# An antibody Fv against a Sinorhizobium DUF982 protein, mutation by mutation

The starting design was an antibody Fv sitting across a mostly helical face of a DUF982 domain-containing protein from Sinorhizobium. All structures and binding outcomes here were computed, and none was measured.

Target sequence: MSAGPWSECVVVRSGDGTLVFVSTTSEALAMLQEAWPRRKGPAYHAAVSACEEVLSGHLAPYVARIAFLDASREAGIAVAP

Starting design: VH: QVQLVQSGAEVKKPGASVKVSCKASGYTFTDYAMHWVRQAPGQGLEWIGYIIIGYDYIYYNQKFKNRVTMTRDTSTSTAYMELSRLRSEDTAVYYCARGLPFSSGSYKAMDIWGQGTTLTVSS VL: DIQMTQSPSSLSASVGDRVTITCKASQSLSLRGTNKLNWYQQKPGKAPKLLIYAASSLQSGVPSRFSGSGSGTDFTLTISPVQAEDFATYYCQQSVSPTLTFGAGTKLELK

A model of the two together, with the target as the first chain:
Amino acid sequence: MSAGPWSECVVVRSGDGTLVFVSTTSEALAMLQEAWPRRKGPAYHAAVSACEEVLSGHLAPYVARIAFLDASREAGIAVAP
Amino acid sequence: QVQLVQSGAEVKKPGASVKVSCKASGYTFTDYAMHWVRQAPGQGLEWIGYIIIGYDYIYYNQKFKNRVTMTRDTSTSTAYMELSRLRSEDTAVYYCARGLPFSSGSYKAMDIWGQGTTLTVSS
Amino acid sequence: DIQMTQSPSSLSASVGDRVTITCKASQSLSLRGTNKLNWYQQKPGKAPKLLIYAASSLQSGVPSRFSGSGSGTDFTLTISPVQAEDFATYYCQQSVSPTLTFGAGTKLELK
Repeated sequence: MSAGPWSECVVVRSGDGTLVFVSTTSEALAMLQEAWPRRKGPAYHAAVSACEEVLSGHLAPYVARIAFLDASREAGIAVAP
Repeated sequence: QVQLVQSGAEVKKPGASVKVSCKASGYTFTDYAMHWVRQAPGQGLEWIGYIIIGYDYIYYNQKFKNRVTMTRDTSTSTAYMELSRLRSEDTAVYYCARGLPFSSGSYKAMDIWGQGTTLTVSS
Repeated sequence: DIQMTQSPSSLSASVGDRVTITCKASQSLSLRGTNKLNWYQQKPGKAPKLLIYAASSLQSGVPSRFSGSGSGTDFTLTISPVQAEDFATYYCQQSVSPTLTFGAGTKLELK
């Protein structure tokens, strides 16, 4: 289950400088688990928790979007607020 | 010092409403969930619902969802619970309780509790 | 809703004893490899106090004489050795479902 699409996507810059448009909780969790910068703070962990709870049906998808955006800002990869 | 301070005791008649406040201090209010739990005299604990403060995400125990409203004011670090259409069975101590940090993934475990607000509903 | 059954409903113990309290859930409390079961202590007239979260994780400031174990549907809180301040009511609580539920409580009394 992809838990989305979100009403607005989140745009992040990948390690090679490419823009990645994230619009589902599944995409967000995959990026957090597989392609995240090494520095992982509290917002990163909140995003993983939120995504997992959304995919289990325990939170609404917009929570994962907000948490993922916060993690992207913490990691310095968010494109525009 | 982390604490939750609740509003004072209430006496209400059946059919009325009550609004209990819970003022948080000593921590970043928006990083946590706030739970509401009640305990009738001589009885166990009954969970009413929670609000994830930073996301304004609310989930109510289905038993209460038609009569309870949870809100928060981040400018005053205060959570509120309002219960309407009161009946004698609503007589209880009402607690607010902070969950563990949302970032920890254990936000449904409640580490800091308010002192409780006694509600008496009688005719 | 997930039903939580605690046993015994009450028990008597002396200071120095080893005490076990059990909690059974009507369905598994395991979610993504973590058992979503918490334990609380409550003394008369006081708010509950968190002892154990995630079945076996000791909350900060809680003495190591408290421990939690179990998995799936069967969980145990152990107090060893019991101290004078441990006479209280103990509650288990599940957090695997959207609606959280508590056990009915186990009262630990001085023998």

Residues are numbered sequentially along each chain, not by an antibody scheme.

The site consisted of two helical stretches and the loop between them, target G57 to A60. From CDR-H2, heavy-chain Y55 lay against target V63, I66 and A67, and heavy-chain Y57 against target L59, A60, Y62 and V63. From CDR-H3, heavy-chain F102 and S103 covered the area around target A46, while heavy-chain Y107 and K108 met target E53. Light-chain R32 reached target E52, E53 and S56, and light-chain V96 and P98 sat beside target H58.

Each step was made on the best design so far, called the parent, and compared with it.

## Step 1: Heavy-chain F102M+S104E

The CDR-H3 pair F102M+S104E ranked lower than the parent. The phenylalanine had rested on target A46, A50 and L59, while the serine only grazed target S49. The variant could not be placed reliably. Losing the ring or adding an acid near an acidic surface might each have hurt.

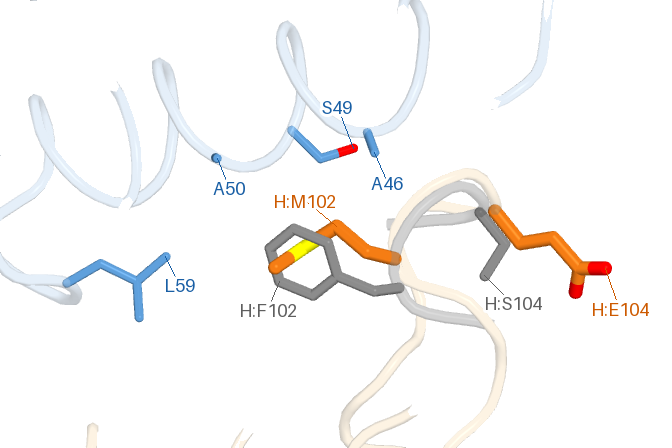
Heavy-chain F102M+S104E near target A46, S49, A50 and L59, with old side chains gray, new ones orange and target residues blue. These views use one predicted model apiece and draw its polar contacts as dashes; a bond that most other predictions lack is treated as absent in the text.

## Step 2: Heavy-chain F102S

On its own, F102S ranked far lower and gave no dependable pose. A small, polar serine probably could not cover the nonpolar patch formed by target A46, A50 and L59.

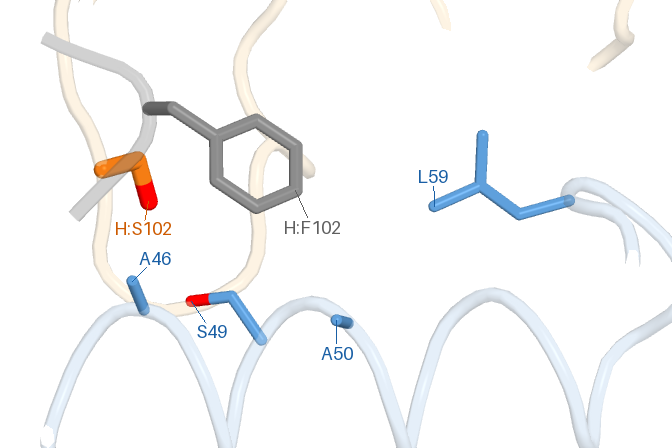
Heavy-chain F102S overlaid on the parent's pose, with target A46, S49, A50 and L59.

## Step 3: Heavy-chain Y55I + light-chain R32P

Combining heavy-chain Y55I with light-chain R32P was far inferior by the score. One mutation took an aromatic ring off target V63, I66 and A67. The other removed the CDR-L1 arginine that formed salt bridges with target E52 and E53. With the new pose uncertain, neither could be singled out.

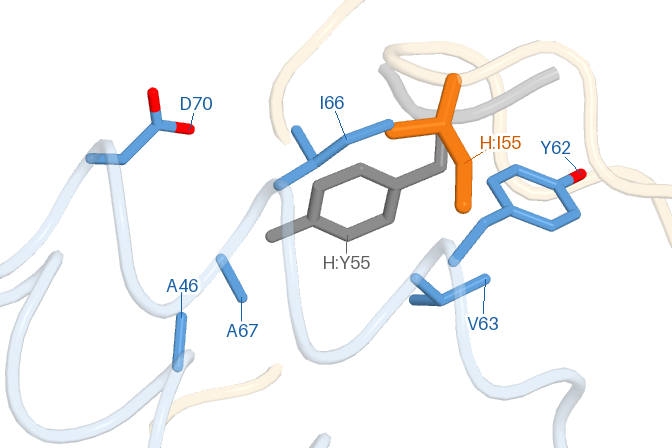
Heavy-chain Y55I overlaid on the parent's pose, near target Y62, V63, I66 and A67.

## Step 4: Light-chain P98K

P98K, in CDR-L3, ranked far higher and became the parent. Like proline, lysine leaned on target H58, but it also hydrogen-bonded to the backbone of target G57. Elsewhere, heavy-chain I52 settled against target L59, and heavy-chain Y57 gained a hydrogen bond to the backbone of target H58. Replacing a rigid proline may have let both chains fit the target's loop more closely.

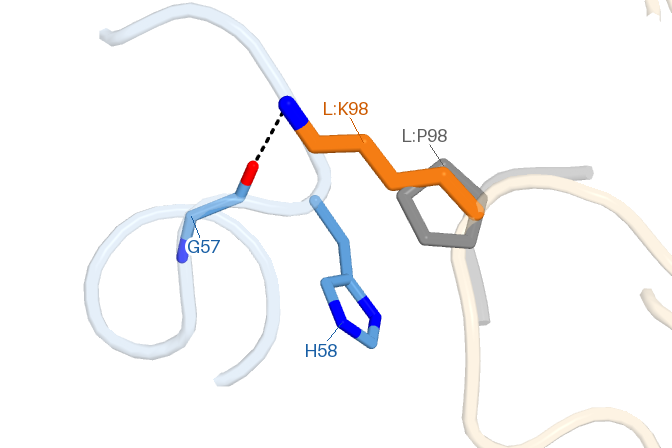
Light-chain P98K beside target G57 and H58.

## Step 5: Heavy-chain K108R

The CDR-H3 mutation K108R was superior by the score and was carried forward. Lysine had formed a salt bridge with target E53, whereas arginine lay against target H58, whose ring may suit its flat guanidinium group. The backbone of heavy-chain F102 gained a hydrogen bond to target S49, and light-chain L31 met target S56. Light-chain K98 lost its bond to target G57 and its packing on target H58, so those contacts appeared dispensable.

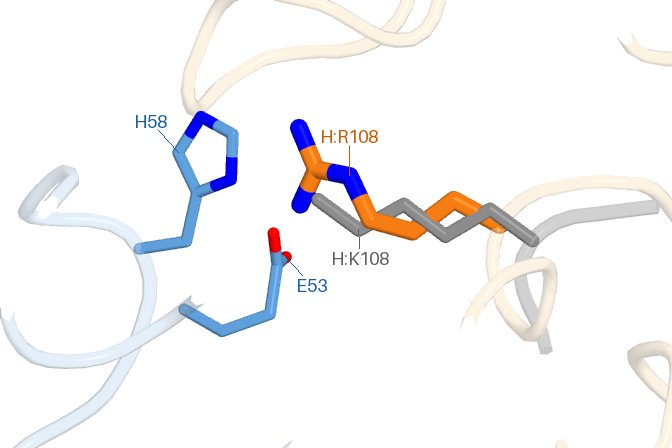
Heavy-chain K108R with target E53 and H58.

## Step 6: Heavy-chain D56E

D56E, in CDR-H2, ranked about level with the parent and was not kept. The aspartate had hydrogen-bonded to target Y62 through its backbone, and glutamate only brushed that residue. The charge was preserved, and the bond seemed to count for little.

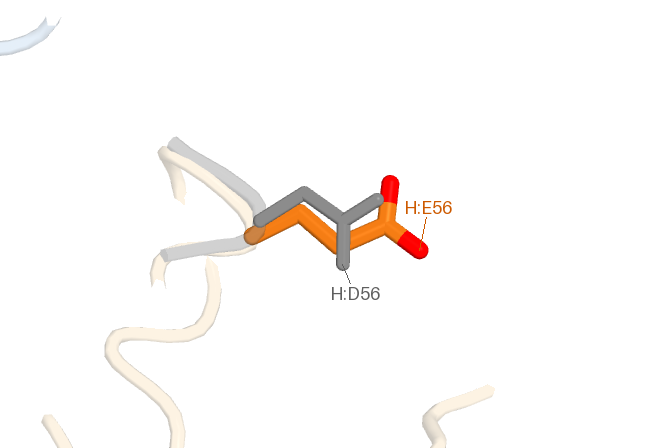
Heavy-chain D56E, with no target residue near enough to draw.

## Step 7: Light-chain S57N

The ranking was essentially unchanged by S57N, and serine stayed. Neither residue at this CDR-L2 position made lasting contact with the target, which probably explains the indifference.

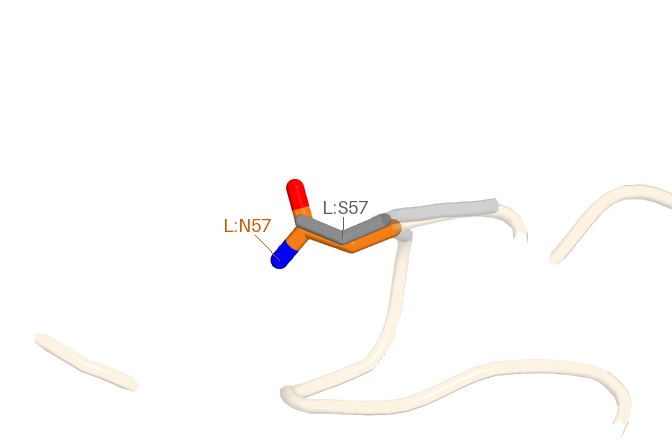
Light-chain S57N, with no target residue within drawing range.

## Step 8: Light-chain V96G

V96G, in CDR-L3, roughly tied with the parent and was left behind. The hydrogen bond to target H58 survived, as it came from the binder's backbone and needed no side chain.

Other shifts may have cancelled out. Light-chain R32 gained contact with target L55, and light-chain K36 formed a salt bridge with target E53. Meanwhile, heavy-chain Y55 and D56 lost their backbone bonds to target Y62, and light-chain L31 left target S56.

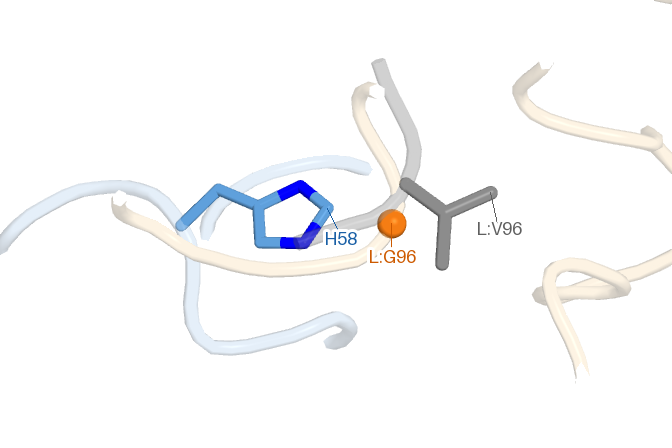
Light-chain V96G next to target H58.

## Step 9: Heavy-chain F102N

With F102N, the design ranked far lower. Phenylalanine had covered target A46, A50 and L59 and bonded to target S49 through its backbone, but asparagine merely skimmed A46 and S49. Heavy-chain Y55 also lost its backbone bond to target Y62. Like the serine variant, this suggested that the patch needs a large hydrophobic partner.

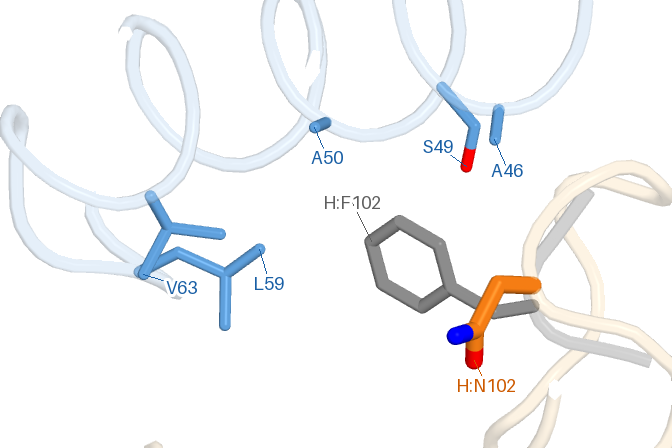
Heavy-chain F102N among target A46, S49, A50, L59 and V63.

## Step 10: Light-chain R32F

R32F was far inferior by the score. Arginine had paired with target E52 and E53, lain along E52, and hydrogen-bonded to the E52 backbone and target S56. No trustworthy pose emerged for the variant, but phenylalanine offers neither charge nor side-chain hydrogen bonds, a likely handicap at this acidic spot.

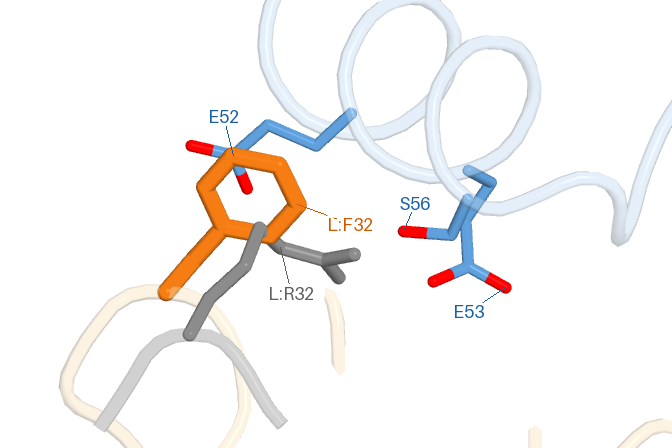
Light-chain R32F facing target E52, E53 and S56.

## Step 11: Heavy-chain L100Y+G105S

The CDR-H3 double mutation L100Y+G105S ranked far lower. The leucine had no stable target contact, while the glycine's backbone hydrogen-bonded to target S49. Added bulk at either position might have distorted the loop, but the variant's placement was too uncertain to tell.

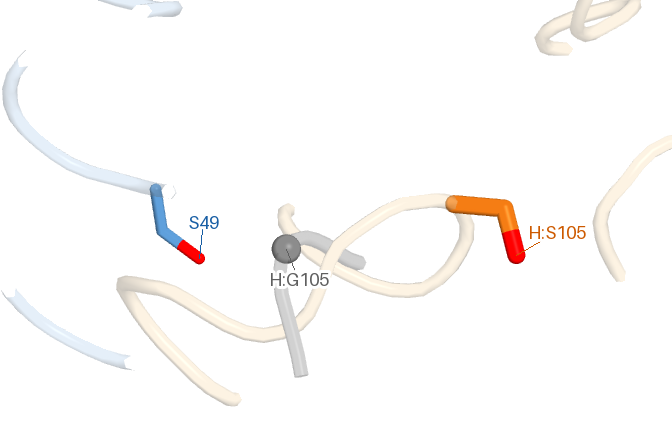
Heavy-chain G105S overlaid on the parent's pose, beside target S49.

## Step 12: Heavy-chain G105D

G105D ranked far below the parent. The backbone bond to target S49 disappeared, and the new carboxylate sat close to target E52. Heavy-chain R108 also switched from packing against target H58 to hydrogen-bonding with it. Charge repulsion was a plausible cause, though this position may also have little room for any side chain.

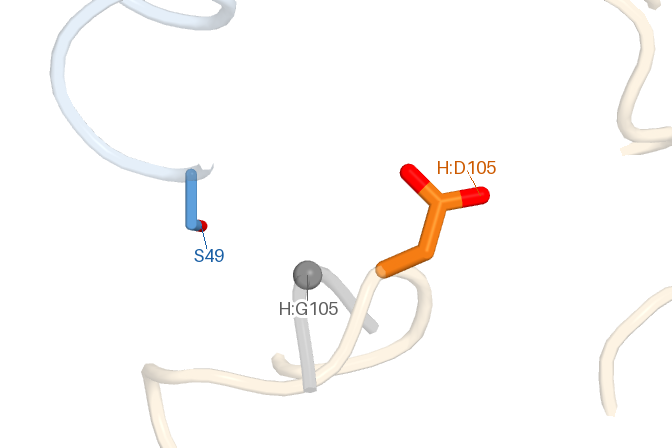
Heavy-chain G105D near target S49.

## Step 13: Heavy-chain Y57F + light-chain K98N

Together, heavy-chain Y57F and light-chain K98N ranked higher, and both passed into the parent. Phenylalanine kept the ring's contacts with target L59, A60, Y62 and V63 but gave up the hydrogen bond to the backbone of target H58. The lysine had only grazed target G57, and asparagine made similarly faint contact with target G57 and H58. These contacts did not explain the gain, and neither mutation was tested alone.

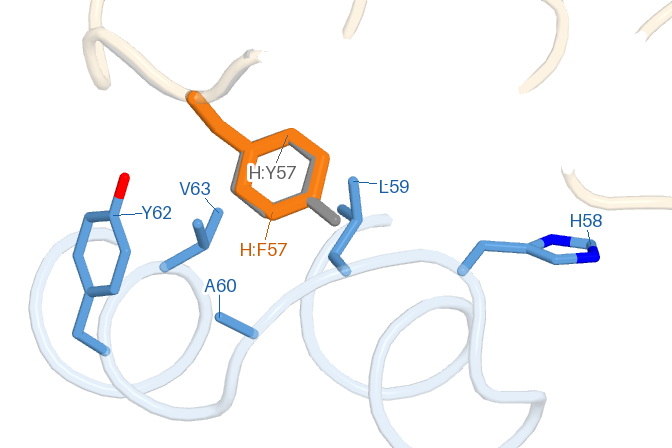
Heavy-chain Y57F with target H58, L59, A60, Y62 and V63.

## Step 14: Light-chain N98L

By the score, N98L was inferior to the parent. Leucine pressed against target H58, which asparagine had hardly reached, so closer contact did not bring a higher rank. The position may prefer a polar side chain.

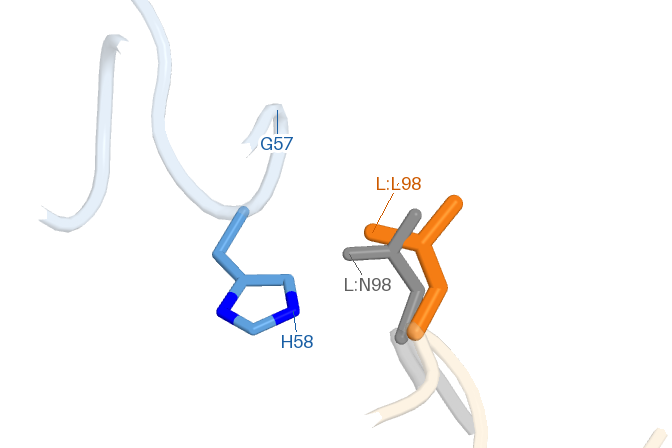
Light-chain N98L alongside target G57 and H58.

## Step 15: Heavy-chain Y107E

The CDR-H3 mutation Y107E ranked far lower. Tyrosine had both rested on target E53 and hydrogen-bonded to it. The variant had no reliable pose, but replacing that ring with a negative charge would be expected to repel the target's glutamate.

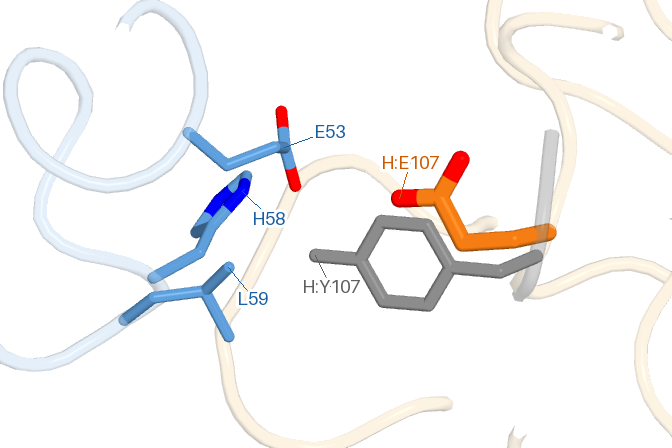
Heavy-chain Y107E overlaid on the parent's pose, with target E53, H58 and L59.

## Step 16: Light-chain L31F

L31F, in CDR-L1, ranked lower. Both side chains sat against target S56, but with phenylalanine in place, light-chain R32 lost its salt bridge to target E53. The larger ring may have nudged its neighbor out of position.

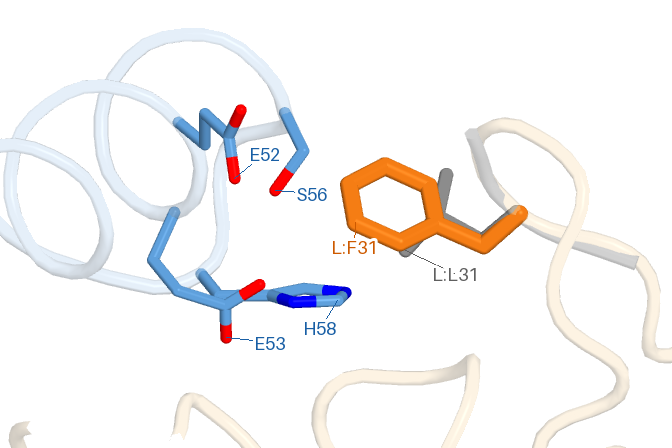
Light-chain L31F near target E52, E53, S56 and H58.

## Step 17: Heavy-chain S104Y+R108Q

S104Y+R108Q proved far inferior by the score. Tyrosine, like serine before it, only skimmed target S49. Glutamine traded arginine's packing on target H58 for a hydrogen bond to target E53. Lost packing and positive charge could have been responsible, but so could the extra bulk in CDR-H3.

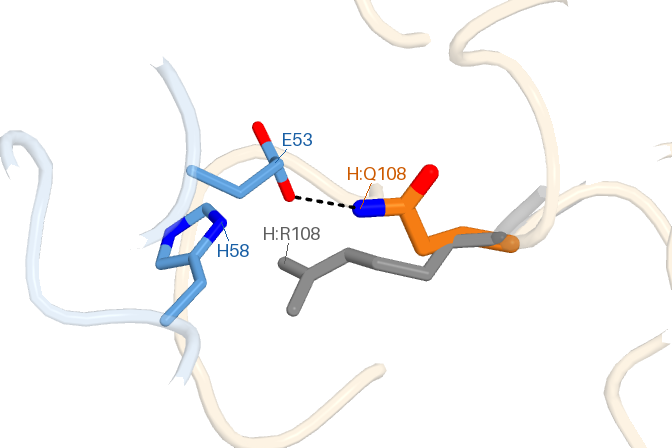
Heavy-chain R108Q with target E53 and H58.

## Step 18: Light-chain N98Y

The N98Y variant ranked far lower. Where asparagine had made only glancing contact, tyrosine lay against target G57 and H58 and hydrogen-bonded to the G57 backbone. However, light-chain L31 came away from target S56. Accommodating the bulky ring may have shifted the light chain unfavorably.

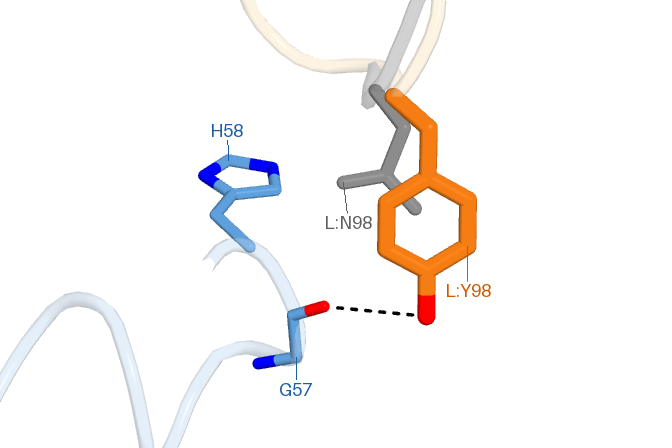
Light-chain N98Y beside target G57 and H58.

## Heavy-chain Y57F+K108R + light-chain P98N

The best design overall was the one from step 13. It differed from the start by heavy-chain Y57F+K108R and light-chain P98N, the last reached by way of lysine. It ranked far higher than the start, and its interface was predicted with confidence.

Final design: VH: QVQLVQSGAEVKKPGASVKVSCKASGYTFTDYAMHWVRQAPGQGLEWIGYIIIGYDFIYYNQKFKNRVTMTRDTSTSTAYMELSRLRSEDTAVYYCARGLPFSSGSYRAMDIWGQGTTLTVSS VL: DIQMTQSPSSLSASVGDRVTITCKASQSLSLRGTNKLNWYQQKPGKAPKLLIYAASSLQSGVPSRFSGSGSGTDFTLTISPVQAEDFATYYCQQSVSNTLTFGAGTKLELK

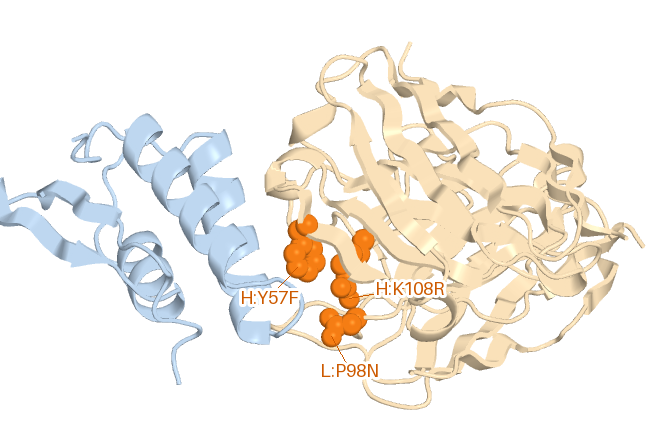
The whole final complex, with the target pale blue, the binder pale orange and side chains that differ from the start as orange spheres.

## What this target wants from a binder

On the target's nonpolar surface, the predictions favored aromatic rings. The clearest case was heavy-chain F102 over target A46, A50 and L59, where small polar replacements ranked far lower. Heavy-chain Y55 and F57 covered the adjoining surface around target V63, although neither position was varied alone.

Around target E52 and E53, they favored positive charge and hydrogen-bond donors, supplied by light-chain R32 and heavy-chain Y107. Nearby, glycine was preferred at heavy-chain 105, whose backbone bonded to target S49, and leucine outranked phenylalanine at light-chain 31.

At the target's loop, arginine was favored over lysine at heavy-chain 108, against target H58. Light-chain 98 did best with a polar, nonaromatic residue such as asparagine or lysine. Heavy-chain 56 and light-chain 57 and 96 each tolerated the one substitution tried.

The predictions argued against acids at heavy-chain 105 and 107, against removing the ring of heavy-chain F102 or the charge of light-chain R32, and against proline, leucine or tyrosine at light-chain 98, even where these touched more of the target.